Mutating a nanobody against a Flavobacteriaceae lipocalin

Our target is a lipocalin family protein from Flavobacteriaceae: MRKTFTYFFALFFLFISCSTDSETPEENPEDTVSLIGTWYFILYLDDEGEEPATECDGKDYLTFKEDGSFDYGYHYIVGQECENTGGNQTGAWSYITDKVIELDYGNNDTYEVPFSIEDNVLTLTLDEGEGEYQEKYEKEE

Our starting nanobody, numbered sequentially rather than by an antibody scheme, is: QVQLQESGGGLVQPGGSLRLSCAASGTDLFIHRMGWYRQAPGKERELVASIRSRNRPKYAESVEGRFTISRDNVKNTLYLQMNSLKPEDTAMYYCRDFVRESWGQGTQVTVSS

Every structure here is predicted, and every effect on binding is judged from the computed interface rather than measured.

We begin with Thr27Asn in the binder's CDR1 loop and Arg100Met in CDR3. This variant scores below the starting design. Thr27 has no stable partner, but Arg100 forms a salt bridge with target Asp109 and hydrogen bonds to the backbone of Asn107 and Asn108. The model cannot place the variant reliably, perhaps because methionine's side chain offers neither interaction.

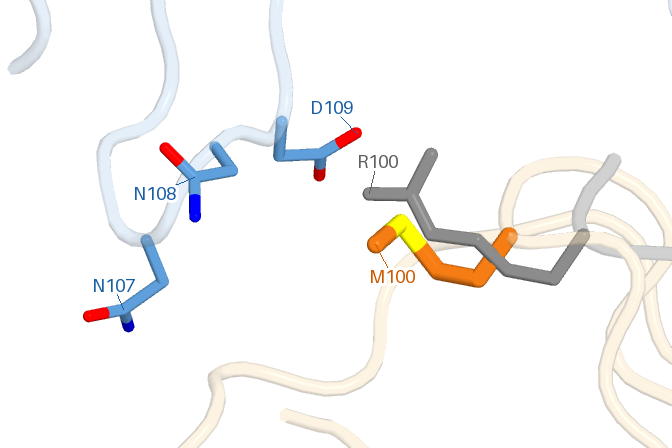
Arg100Met beside target Asn107, Asn108 and Asp109, with the old side chain gray, the new one orange and target residues blue. Here and below, any dashes link polar atoms that lie close in one sampled model; the discussion ignores those that don't recur across predictions.

Next comes Asp28Lys alone, in CDR1. It is predicted to be helpful and gives us a new running best. Aspartate only grazes target Asn107 and Asp109, and lysine's contacts are also faint, but a positive charge plausibly suits the neighborhood of Asp109 better. Hydrogen bonds also appear from binder Thr27, His32 and Arg71 to target Asp109, Tyr111 and Tyr76, respectively.

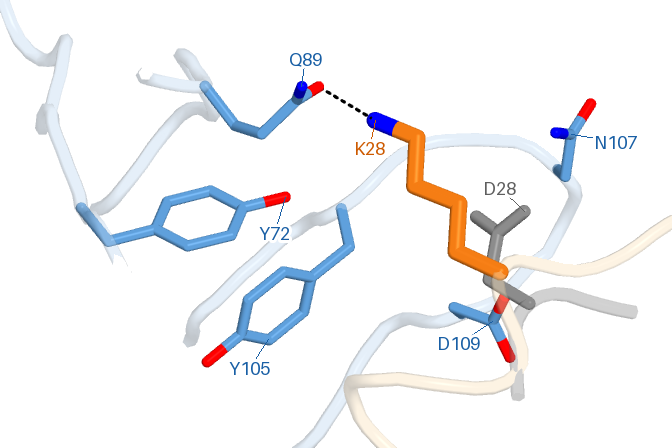
Asp28Lys with target Tyr72, Gln89, Tyr105, Asn107 and Asp109.

Now take Arg33Asn in CDR1 with Arg52Ile and Lys58Gln in CDR2. By the model, this variant is far less likely to bind. In the running best, Arg33 and Lys58 pair with target Glu130 and Glu48, while Arg52 hydrogen bonds to target Tyr44. No convincing complex emerges afterward, and removing three positive charges against so acidic a target is a likely reason.

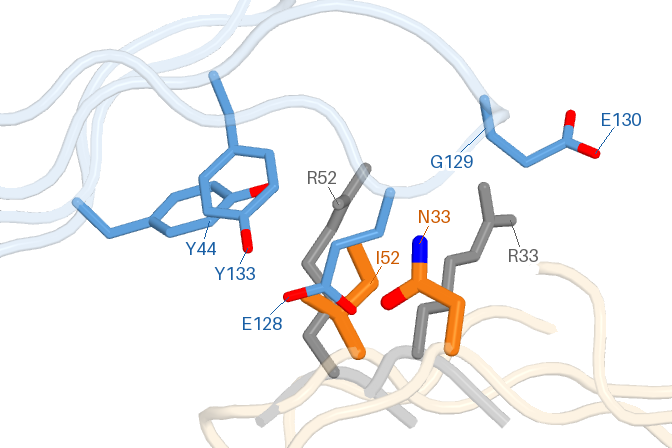
Arg33Asn and Arg52Ile with target Tyr44, Glu128, Glu130 and Tyr133.

Phe30Ile, Ser53Pro and Phe98Leu change one residue in each CDR, and together they come out behind in the prediction. Phe30 rests against target Tyr72, Tyr74 and Gln89, of which isoleucine keeps only Tyr74. Proline gives up serine's hydrogen bonds to target Glu128 for a backbone bond to Tyr76, and position 98 stays peripheral. We cannot tell which mutation carries the cost.

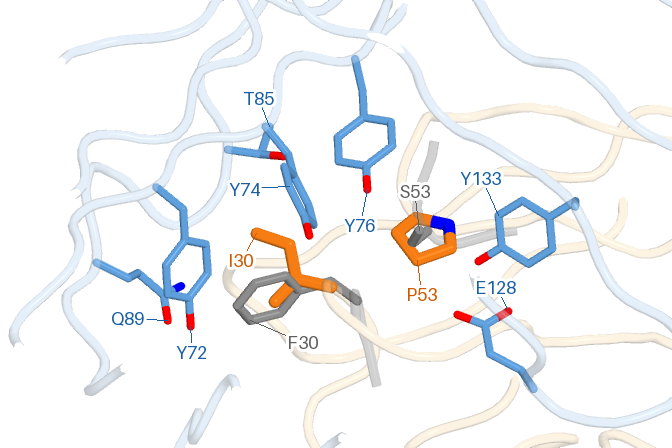
Ser53Pro and Phe30Ile with target Tyr72, Tyr74, Tyr76, Gln89 and Glu128.

Within CDR1, we combine Thr27Tyr, Ile31Phe and His32Asn. The result scores far below the running best. Thr27 and His32 both hydrogen bond to target Asp109, and Ile31 fits against target Tyr74, Tyr105 and Asp109. Two new rings might crowd this patch, but the variant's placement is too uncertain to show that.

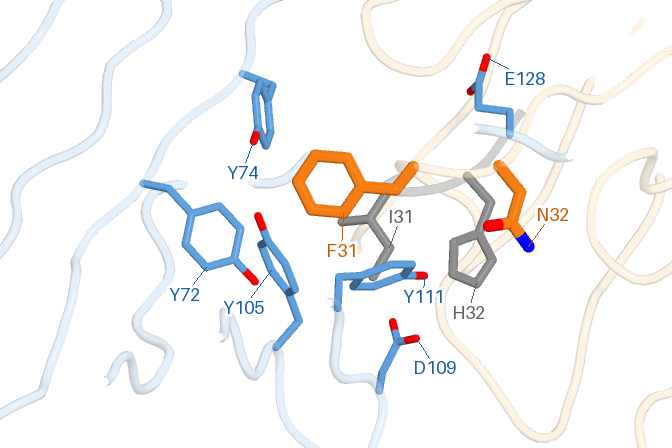
Ile31Phe and His32Asn with target Tyr74, Tyr105, Asp109 and Tyr111.

Arg33Ile, Arg54Tyr and Arg96Glu replace an arginine in each CDR, and they are predicted to destabilize the complex severely. Arg96 has no regular partner, but Arg33 pairs with target Glu130, and Arg54 with target Asp60 and Glu135. The variant finds no dependable binding position, and again I suspect the large shift toward negative charge.

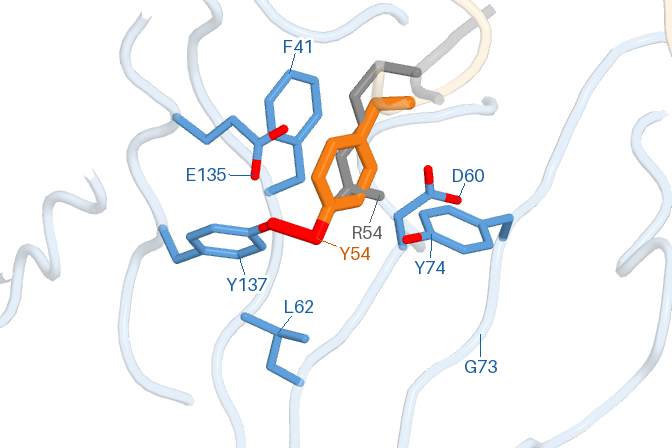
Arg54Tyr with target Phe41, Asp60, Tyr74, Glu135 and Tyr137.

What about Arg54Leu by itself? It is predicted to be harmless, scoring about level, so the running best stands. Leucine loses the salt bridges to target Asp60 and Glu135 and a hydrogen bond to Tyr137. It still lies against both acids and Phe41, and adds Tyr74. This suggests that packing can compensate for charge at this CDR2 position.

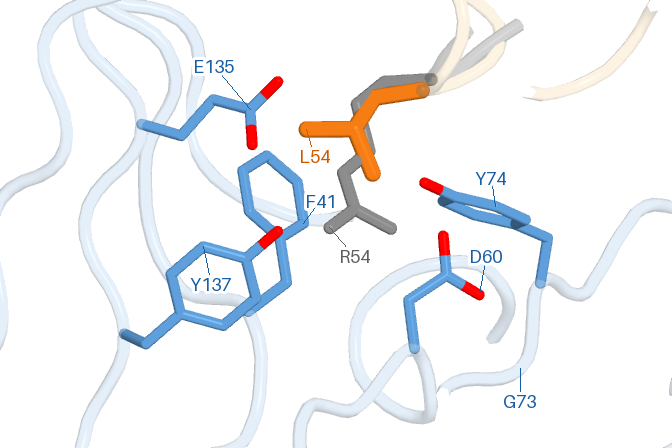
Arg54Leu with target Phe41, Asp60, Tyr74, Glu135 and Tyr137.

Pairing Thr27Pro in CDR1 with Asn55Ile in CDR2 puts the design far behind in the prediction. Proline lacks the hydroxyl that threonine can offer target Asp109, and it restricts the backbone. Isoleucine puts a branched hydrocarbon where Asn55 leans on target Tyr76. With no trustworthy structure of the variant, either mutation could be responsible.

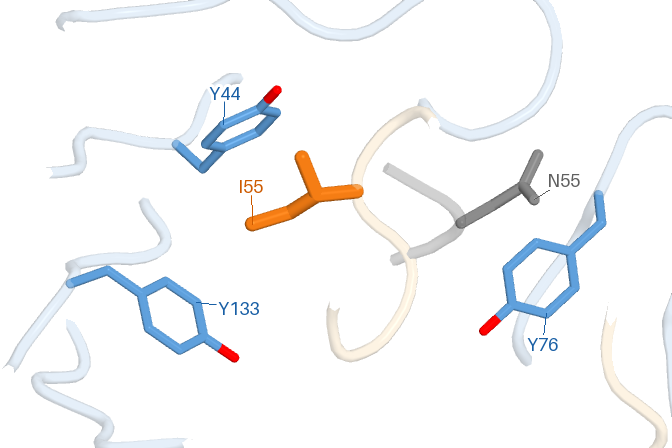
Asn55Ile with target Tyr44, Tyr76 and Tyr133.

We turn to Gly26Leu in CDR1, with Phe98Tyr and Arg100Trp in CDR3. This set is predicted to be very harmful. Gly26 and Phe98 only skim the target, whereas Arg100 holds target Asp109 and the backbone of Asn107. The model settles on no clear arrangement, so added bulk and lost charge both remain possible causes.

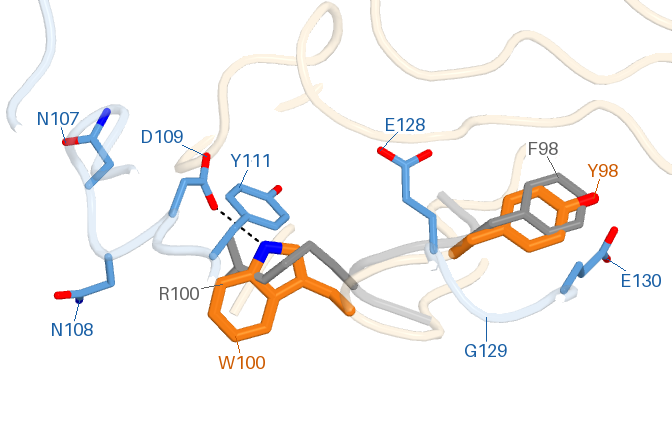
Arg100Trp and Phe98Tyr with target Asn107, Asp109, Glu128 and Glu130.

In CDR2, Ser53Pro now returns alongside Arg54His. The pair comes out ahead in the prediction and is carried forward. Proline drops serine's bonds to target Glu128 and makes only light contact. Histidine replaces arginine's salt bridges with hydrogen bonds to target Asp60 and Glu135, keeps the bond to Tyr137, and nestles among Phe41, Tyr74 and Tyr137. A polar ring seems well matched to this aromatic, acidic site, although histidine is not tested alone.

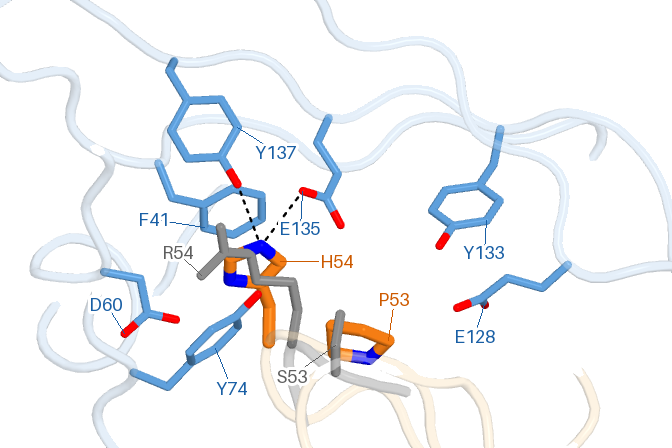
Arg54His and Ser53Pro with target Phe41, Asp60, Tyr74, Glu128, Glu135 and Tyr137.

Back in CDR1, Gly26Asp with Ile31Pro scores below the running best. Position 26 still only brushes target Asn107. Proline keeps isoleucine's contact with target Tyr105 but trades Asp109 for Tyr72 and Tyr74. Binder Thr27, Lys28 and His32 each lose a hydrogen bond, though Lys28 finds another at target Gln89. Proline may distort the loop, or the added acid may be unwelcome.

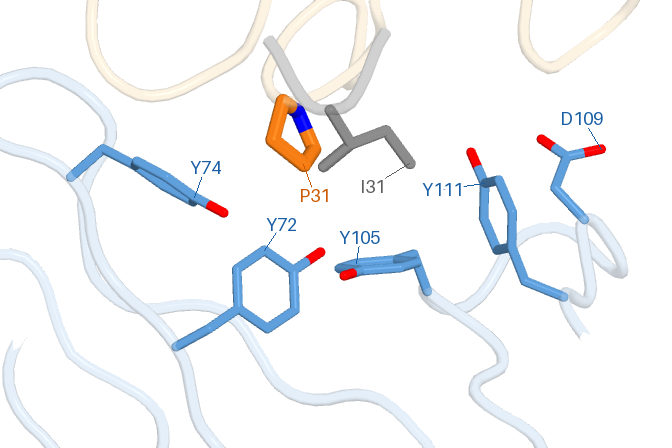
Ile31Pro with target Tyr72, Tyr74, Tyr105, Asp109 and Tyr111.

Consider Phe30Ile and Arg33Thr in CDR1, plus Val99Ser in CDR3. They are predicted to stabilize the complex, and all three join the running best. Position 33 loses its salt bridge to target Glu130, but Thr33 and Ser99 each gain a side-chain hydrogen bond to target Glu128. Small hydroxyl-bearing residues make good partners for a carboxylate, which may explain the gain. Ile30, meanwhile, keeps target Tyr74 and exchanges Tyr72 for Tyr76.

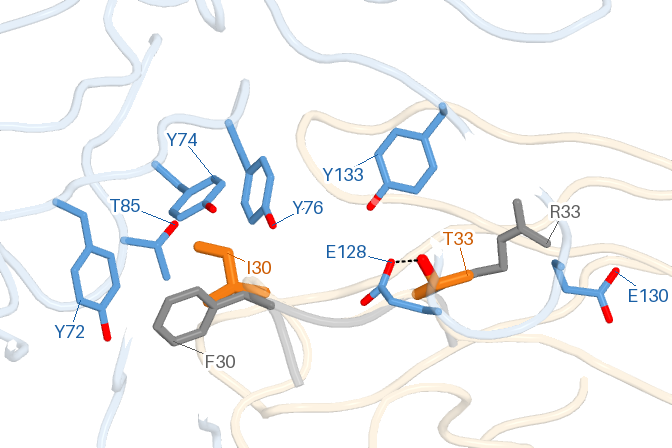
Phe30Ile and Arg33Thr with target Tyr72, Tyr74, Tyr76, Glu128 and Glu130.

With His32Asn, His54Met and Ser99His, one in each CDR, the model finds the nanobody much less likely to bind. Asn32 keeps the hydrogen bond to target Tyr111 but loses Asp109. Met54 touches the same neighbors as histidine without any of its hydrogen bonds, and His99 leaves target Glu128 for the backbone of Thr110. Each mutation gives up bonding to a target acid, and those losses may add up.

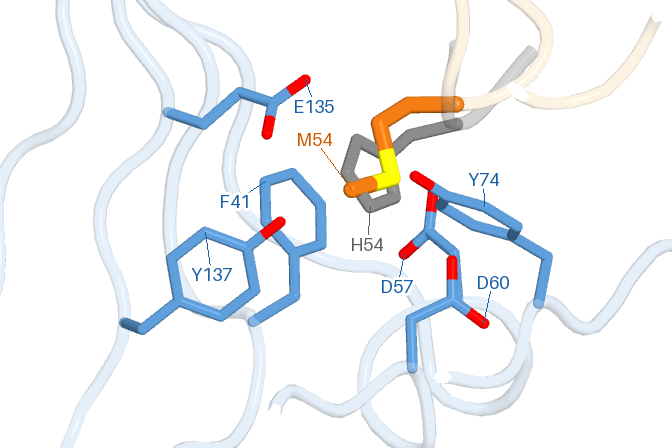
His54Met with target Phe41, Asp60, Tyr74, Glu135 and Tyr137.

Another variant brings Leu29Ile and Ile31Val in CDR1 together with Arg100His in CDR3. It scores above the running best and replaces it. Position 29 has no lasting contact either way, and Val31 keeps target Tyr105 and Asp109 while releasing Tyr72 and Tyr74. His100 gives up arginine's hold on target Asp109 and Asn107 to lie against Asn108 and bond to its backbone. Binder Thr27 and the Lys28 backbone now bond to Asp109, while binder His32 exchanges its hydrogen bonds for packing against target Tyr111. These mixed changes point to no single cause.

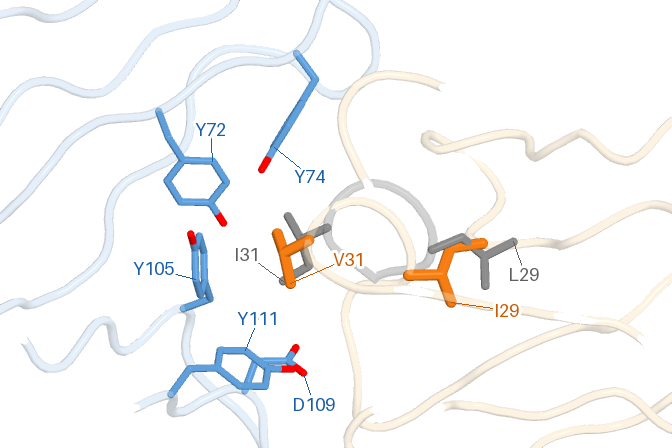
Ile31Val and Leu29Ile with target Tyr72, Tyr74, Tyr105, Asp109 and Tyr111.

Then we have Asn55Tyr in CDR2, with Phe98Ile and Ser99Arg in CDR3. This variant comes out far behind in the prediction. Positions 55 and 98 keep their target partners, Tyr76 and Glu130. Arg99, despite its charge, loses serine's bond to target Glu128 and reaches the backbone of Thr110, while binder His32 loses its packing against target Tyr111. Position 99 may need to stay small, though the other mutations could contribute.

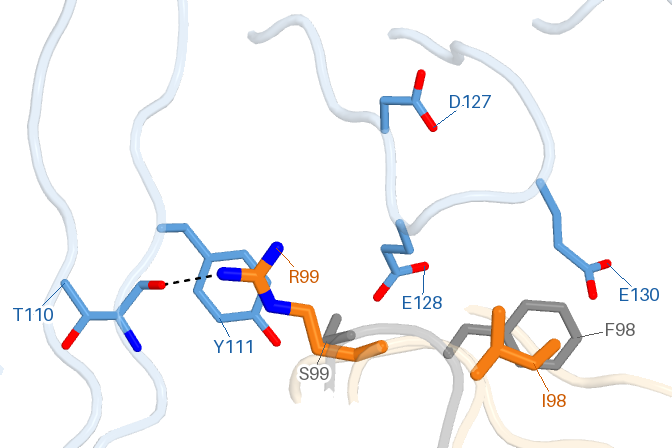
Ser99Arg and Phe98Ile with target Thr110, Tyr111, Glu128 and Glu130.

The overall best therefore carries Asp28Lys, Leu29Ile, Phe30Ile, Ile31Val, Arg33Thr, Ser53Pro, Arg54His, Val99Ser and Arg100His. It scores far above the start, and its interface is predicted with confidence. Here is its sequence: QVQLQESGGGLVQPGGSLRLSCAASGTKIIVHTMGWYRQAPGKERELVASIRPHNRPKYAESVEGRFTISRDNVKNTLYLQMNSLKPEDTAMYYCRDFSHESWGQGTQVTVSS

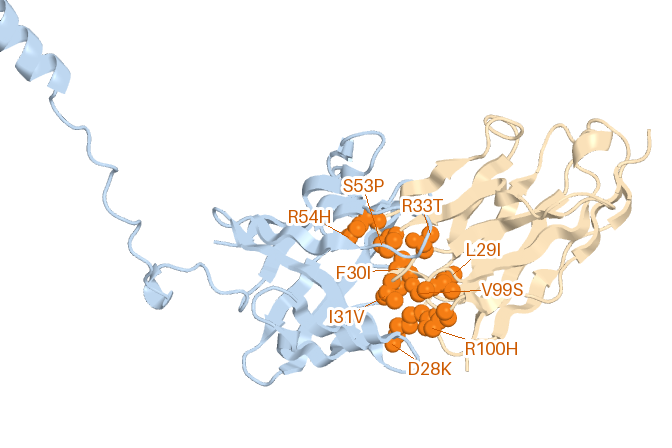
The whole final complex, with the target pale blue, the binder pale orange and side chains that differ from the start as orange spheres.

So what does this target want? The predictions favor a binder that hydrogen bonds to its acids while fitting against its aromatic rings. That means histidine at binder position 54, facing target Asp60, Glu135 and Tyr137, although leucine does about as well as arginine there. It means small hydroxyl side chains at 33 and 99 for target Glu128, and modest hydrophobic ones at 30 and 31 for the tyrosines. Binder Thr27, Lys28, His32 and His100 hold the target stretch from Tyr105 to Tyr111, while binder Arg52, Arg56, Lys58 and Arg96 supply salt bridges. Among the retained mutations, only Asp28Lys shows its predicted benefit in isolation.

The predictions disfavor removing several positive charges at once, even though individual arginines can give way to other polar residues. They also suggest avoiding an acid at 28 and, on the weaker evidence of combined mutations, proline at 27 or 31, asparagine at 32, and bulky side chains at 55 or 99.